The target was a DUF2461 domain-containing protein from Prevotella.

Target sequence: MKEILNFLRDLEKNNNRVWFNTNKERYQKVLKKWNAFCESLITEIGRFDADIAPLTIKDCTYRIYRDTRFSKDKSPYKTHFGVFMAGGGKKSMHAGYYFHIGTGNDQEYPHAHMLASGKYC

Starting minibinder sequence: MSFLLKLVVDLFKLATEIAEELKKEGKPPRVELNVKVNEETKDYTVNTEEPEHEDDLHLKMIVILPDN

Here is the predicted structure of the unmutated complex.
Amino acid sequence: MKEILNFLRDLEKNNNRVWFNTNKERYQKVLKKWNAFCESLITEIGRFDADIAPLTIKDCTYRIYRDTRFSKDKSPYKTHFGVFMAGGGKKSMHAGYYFHIGTGNDQEYPHAHMLASGKYC
Amino acid sequence: MSFLLKLVVDLFKLATEIAEELKKEGKPPRVELNVKVNEETKDYTVNTEEPEHEDDLHLKMIVILPDN
Repeated sequence: MKEILNFLRDLEKNNNRVWFNTNKERYQKVLKKWNAFCESLITEIGRFDADIAPLTIKDCTYRIYRDTRFSKDKSPYKTHFGVFMAGGGKKSMHAGYYFHIGTGNDQEYPHAHMLASGKYC
Repeated sequence: MSFLLKLVVDLFKLATEIAEELKKEGKPPRVELNVKVNEETKDYTVNTEEPEHEDDLHLKMIVILPDN
């Protein structure tokens, strides 16, 4: 996790397309670590919640790119990684399990590290 | 299983138990808790107090009851 958080802090300080593309290999290594953690988390939650067991990381994770169309902050990249495990996938409108790590300065996510049970949105 | 993975799984199980207890008592639909983590001793505490030091590992834990 420390490597992931260090990347997110550096991204926060340099949140622009030039820096991100220059550091793309570092991002891919960090993303691989996050996805591995999420895969393990899905497996463990699936042991006690059958609706979660068939999910993949694609069903539960999000892109790094921000949608800035309706935001004063035009920074192109999120400064957190999140996973939402709900029956039928993250867009299913079901209650689920959300976990995220970040810097705590995301406009949508004021807490650096958080988890939520229920429908968090 | 790594400590962090076990911690997150245990906290989700705890959140389920808290949600059931809140339902029985007619408590508010949303509760926020703070989790202070000690990675060296592999333990944690759950409370309602805000963290005093930013260099400690802390998580916000949010328990949300579903609407009827």

All structures and binding effects were computed rather than measured, and may be mistaken.

For this binder, mutating V to I at position 8, F to M at position 12 and M to L at position 61 was predicted to be binding-neutral. On the binder's first helix, I8 added target F37, whereas M12 lost target L41, M85, Y98 and L115. On its third strand, L61 reached target F99. Gains and losses may have cancelled in the shifted pose, and the starting design remained the template.

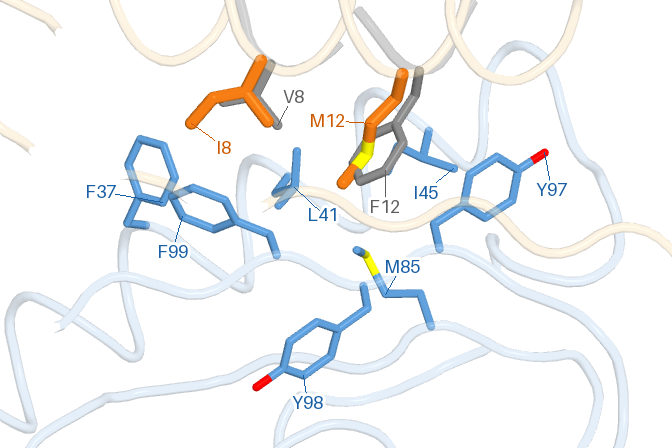
Binder V to I at position 8 and F to M at position 12 near target F37, L41 and F99, with old side chains gray, new ones orange and target residues blue. Each close-up shows one of several predicted models, with close polar atoms joined by dashes; the text counts only contacts that most of the models share.

Predicted affinity after mutating I to T at position 64 stood level with that of the template. This strand residue kept its backbone hydrogen bond to target S117 and traded packing against Y120 for hydrogen bonds to the S117 and K119 backbones. The apparently even exchange was not retained.

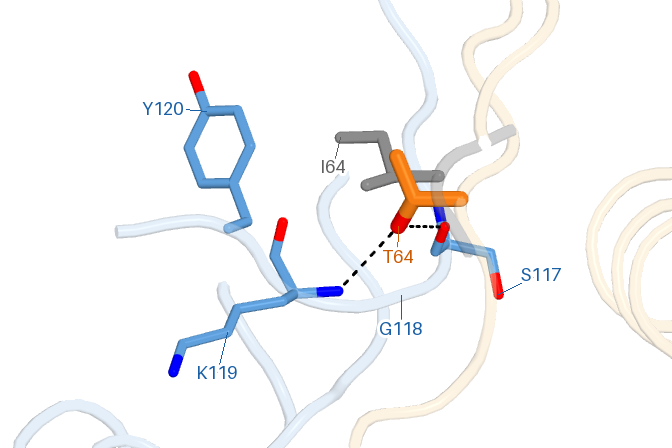
Binder I to T at position 64, beside target S117, K119 and Y120.

The variant with L to V at position 11, K to Q at position 60 and I to P at position 64 reduced modelled binding. Binder V11 still met target L115, but Q60 lost backbone hydrogen bonds to target H113 and L115, and P64 made no lasting contact as the pose moved. Proline lacks an amide hydrogen and may have disrupted strand pairing, although its effect was not isolated.

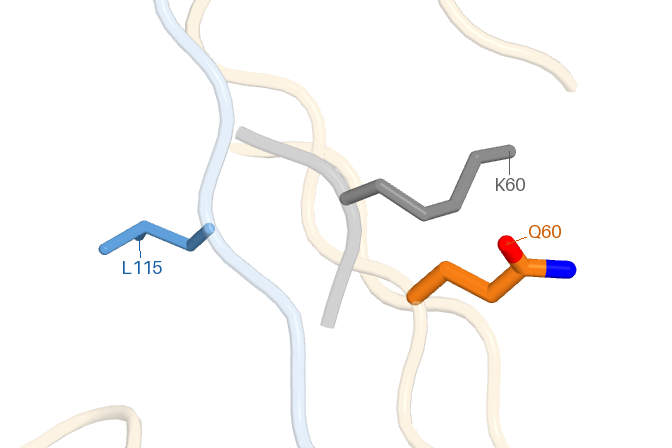
Binder K to Q at position 60 near target L115, with the old binder superposed on the new pose.

Per the model, binding after mutating D to K at position 43, T to S at position 48 and M to F at position 61 moved sharply upward. Binder positions 43 and 48 had no stable target contact before or after. Where M61 had grazed target L115, F61 lay against target F99, suggesting favorable aromatic packing. The pose shifted, bringing binder V8 to target F37 and binder R30 to target L115 and A116. This variant became the template.

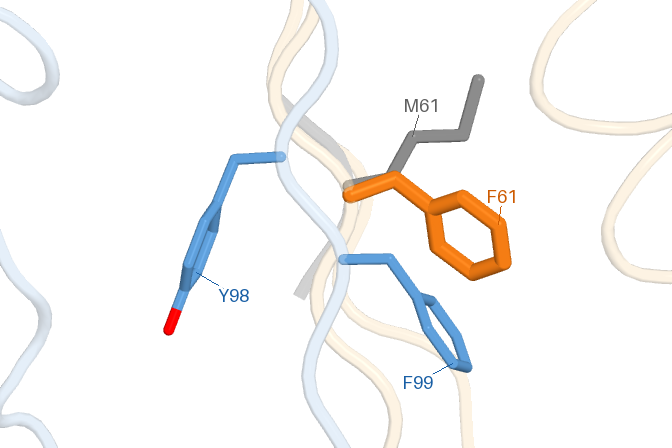
Binder M to F at position 61 near target Y98 and F99, with the old binder superposed on the new pose.

Reverting F to M at position 61 was predicted to leave the binder less tightly bound. Methionine gave up target F99 and only brushed L115, while binder V8 lost target F37. This single mutation supported a role for the ring in the preceding gain, and F61 stayed.

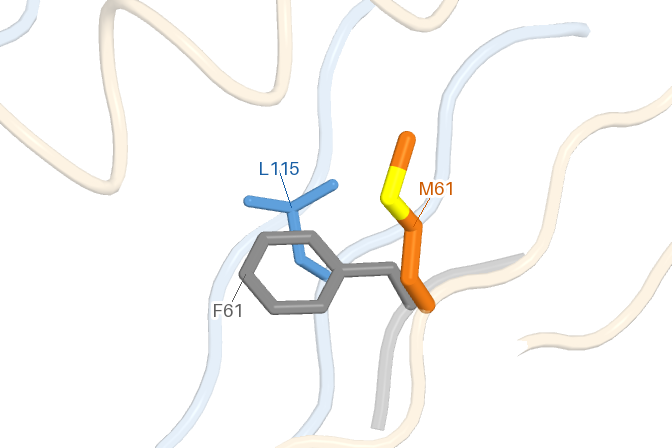
Binder F to M at position 61 near target L115, with the old binder superposed on the new pose.

The next variant carried T to I at position 16, and its computed binding was stronger than the template's. On the binder helix, threonine had scarcely reached target F48 and Y97, whereas isoleucine packed against both. A larger, nonpolar side chain probably suited these rings better, and the mutation was carried forward.

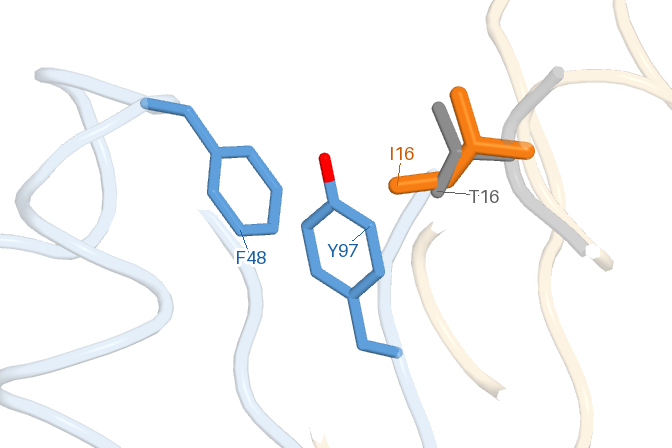
Binder T to I at position 16, beside target F48 and Y97.

Together, E to S at position 39, H to Q at position 58 and P to L at position 66 greatly hindered predicted binding. In the binder's loops, S39 lost target M1 and K2, and L66 loosened contact with target A95. Strand residue Q58 kept its backbone bond to target G102 but no longer rested on T103 and G104. Any of these losses could have contributed.

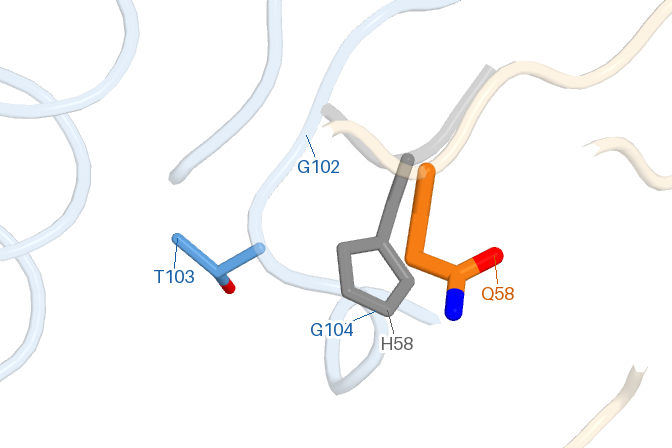
Binder H to Q at position 58, beside target G102, T103 and G104.

Modelled affinity after mutating L to F at position 33 stood below that of the template. Neither residue, on the binder's first strand, held contact with the target. The pose nevertheless moved, and binder F12 lost target L41 and M85 while gaining L115. The added bulk may have acted indirectly, through the binder's own packing.

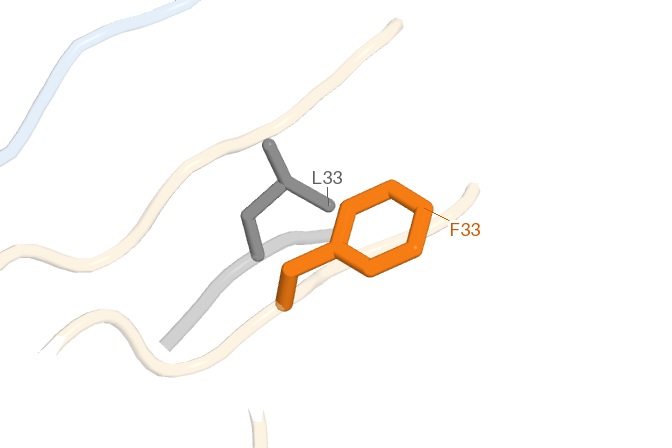
Binder L to F at position 33, with the old binder superposed on the new pose.

Repeating F to M at position 61, now in the template containing I16, did essentially nothing to predicted binding. This time methionine maintained the contact with target F99, although binder V8 again lost target F37. Reaching F99 may therefore have mattered more than aromaticity itself. The template kept F61.

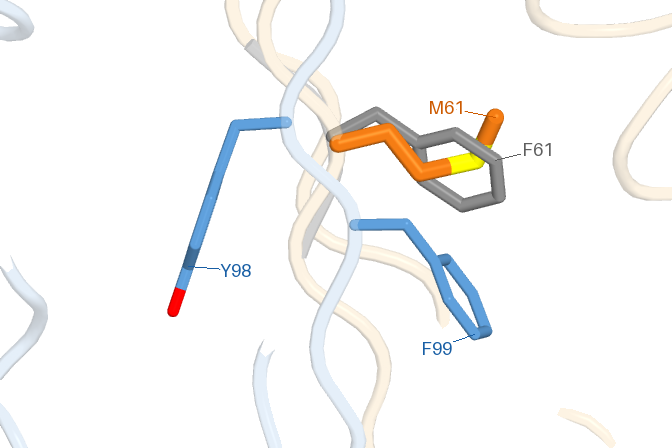
Binder F to M at position 61, beside target Y98 and F99.

With L to I at position 59, I to M at position 64 and L to A at position 65, modelled binding moved steeply downward. In the template, binder L59 lay against target F99 and I101, and binder I64 paired with the backbone of target G96. In the variant, I59 met target H113 and M114, M64 paired with target S117, and A65 lost a faint contact with target A95. The strand had returned to roughly its starting arrangement, which appeared less favorable.

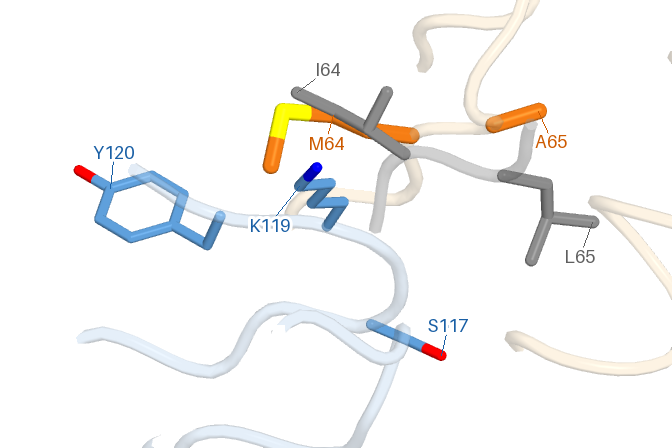
Binder I to M at position 64 and L to A at position 65 near target S117, K119 and Y120, with the old binder superposed on the new pose.

Mutating V to Y at position 8 was expected to leave the binder far less tightly bound. Tyrosine retained target F37 and F99 but lost L41, and binder L4 came away from target M1 and F37. This hydrophobic site probably could not accommodate a large ring with a polar tip.

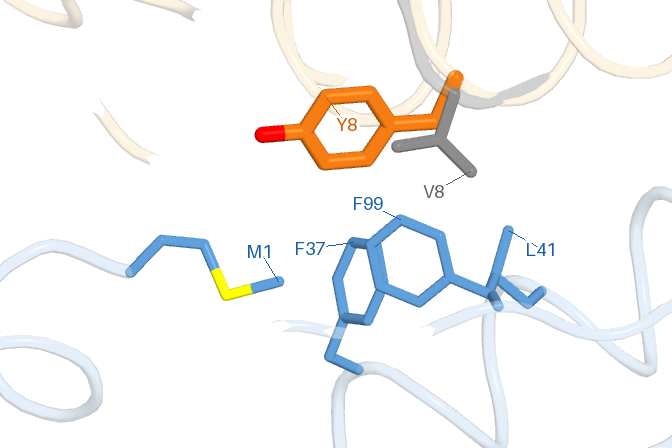
Binder V to Y at position 8, among target M1, F37, L41 and F99.

Another variant combined F to N at position 12, R to H at position 30 and F to Y at position 61, and its predicted binding was far weaker than the template's. No reliable pose emerged, so its contacts could not explain the result. Binder F12 had occupied a largely hydrophobic patch including target I45, M85, Y97 and F99, which plausibly suited a small polar residue poorly. The other mutations may also have contributed.

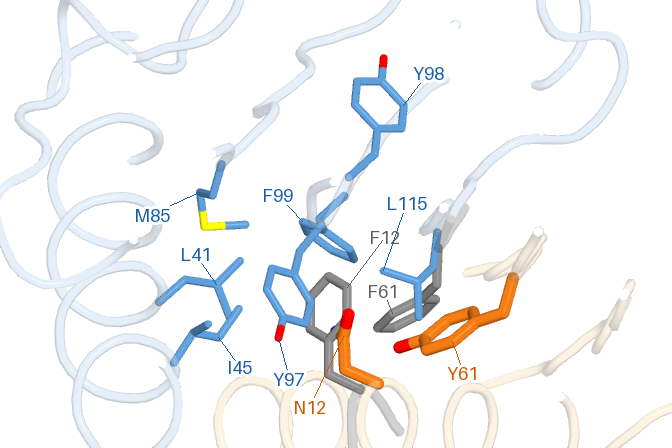
Binder F to N at position 12 and F to Y at position 61, with target I45, M85, Y97 and F99.

Mutating V to Y at position 9, K to S at position 13 and I to P at position 64 severely hindered computed binding. On the binder helix, Y9 gained target F48 while S13 lost it. P64 gave up the backbone bond to target G96 and close packing with A95 and L115, again suggesting that proline interfered with strand pairing.

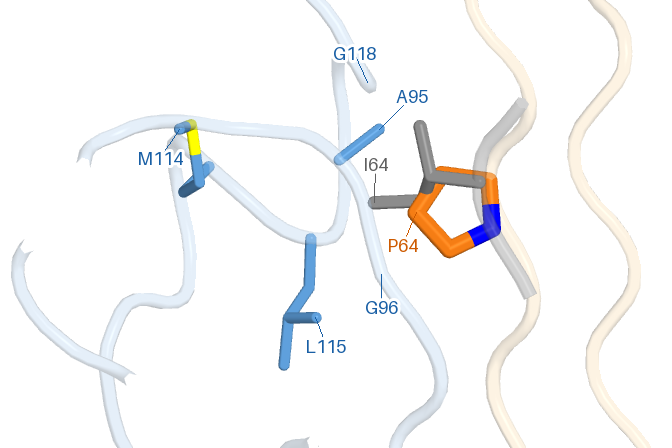
Binder I to P at position 64, near target A95, G96 and L115.

Predicted affinity after mutating E to D at position 54, H to D at position 58 and I to Y at position 64 stood far below the template's. Their backbone hydrogen bonds survived, and Y64 even added target F84 and Y120. D58, however, lost target T103 and G104, as Q58 had. The recurrence hinted that the histidine mattered, though no variant isolated it.

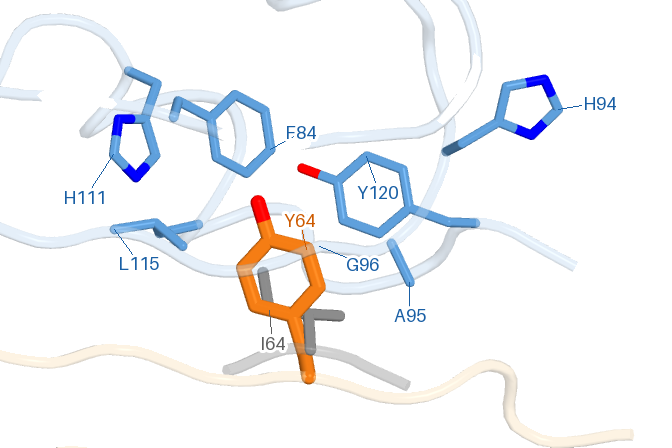
Binder I to Y at position 64, among target F84, A95, L115 and Y120.

The variant with L to F at position 57, F to E at position 61 and I to R at position 64 greatly reduced modelled binding. Binder F57 kept the same partners, but E61 lost target F99 and R64 lost its backbone bond to target G96. As the pose shifted, binder H58 also unpaired from target G102. Charged side chains were probably ill suited to these nonpolar sites.

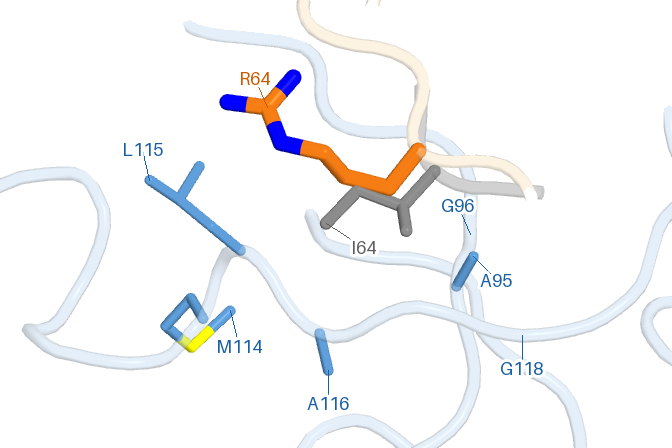
Binder I to R at position 64 near target A95, G96 and A116, with the old binder superposed on the new pose.

Per the model, binding after mutating L to F at position 5 moved downward. The ring kept target F37, S40 and L41 and added E44, but binder M1 lost target E44 and binder L4 lost target F37. The larger residue seemed to displace its neighbors at the start of the helix.

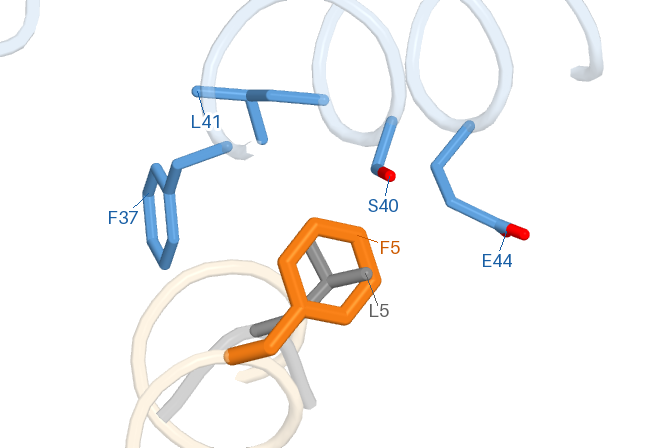
Binder L to F at position 5, beside target F37, S40, L41 and E44.

Mutating V to I at position 9, L to V at position 65 and D to L at position 67 was predicted to leave the binder more tightly bound. Helix residue I9 kept target E44 and added L41. In the binder's tail, V65 only skimmed target A95 and Y120, while L67, replacing a disengaged aspartate, packed against Y120 and formed a backbone hydrogen bond to it. Added nonpolar contact at either site may have helped, and all three mutations were kept.

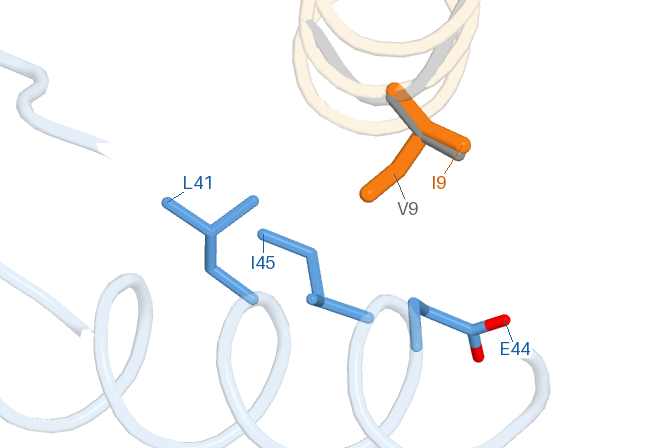
Binder V to I at position 9, beside target L41, E44 and I45.

This variant was the best overall, with predicted binding far stronger than at the start and a confidently modelled interface.

Final sequence: MSFLLKLVIDLFKLAIEIAEELKKEGKPPRVELNVKVNEETKKYTVNSEEPEHEDDLHLKFIVIVPLN

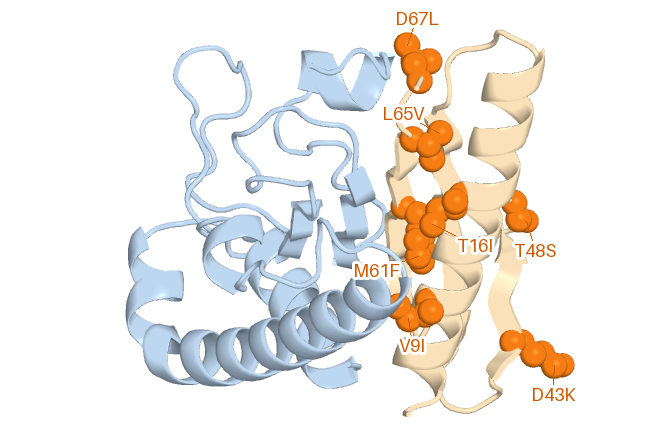
The final complex, with the target pale blue, the binder pale orange and side chains that differ from the start as orange spheres.

The predictions favored a binder helix presenting hydrophobic residues to target F37, L41, I45, F48, Y97 and F99, with modest aliphatic side chains at positions 5, 8 and 9, phenylalanine at 12 and isoleucine at 16. They also favored a strand whose H58, K60, I62 and I64 paired with the backbones of target G102, H100, Y98 and G96, respectively. A hydrophobic residue at binder position 61, most reliably phenylalanine, met target F99, while support for L59, H58 and L67 came only from combined mutations. Aromatic residues at binder positions 5, 8 and 33 were disfavored, as were combinations placing a small polar residue at 12, proline at 64, or charges at 61 and 64.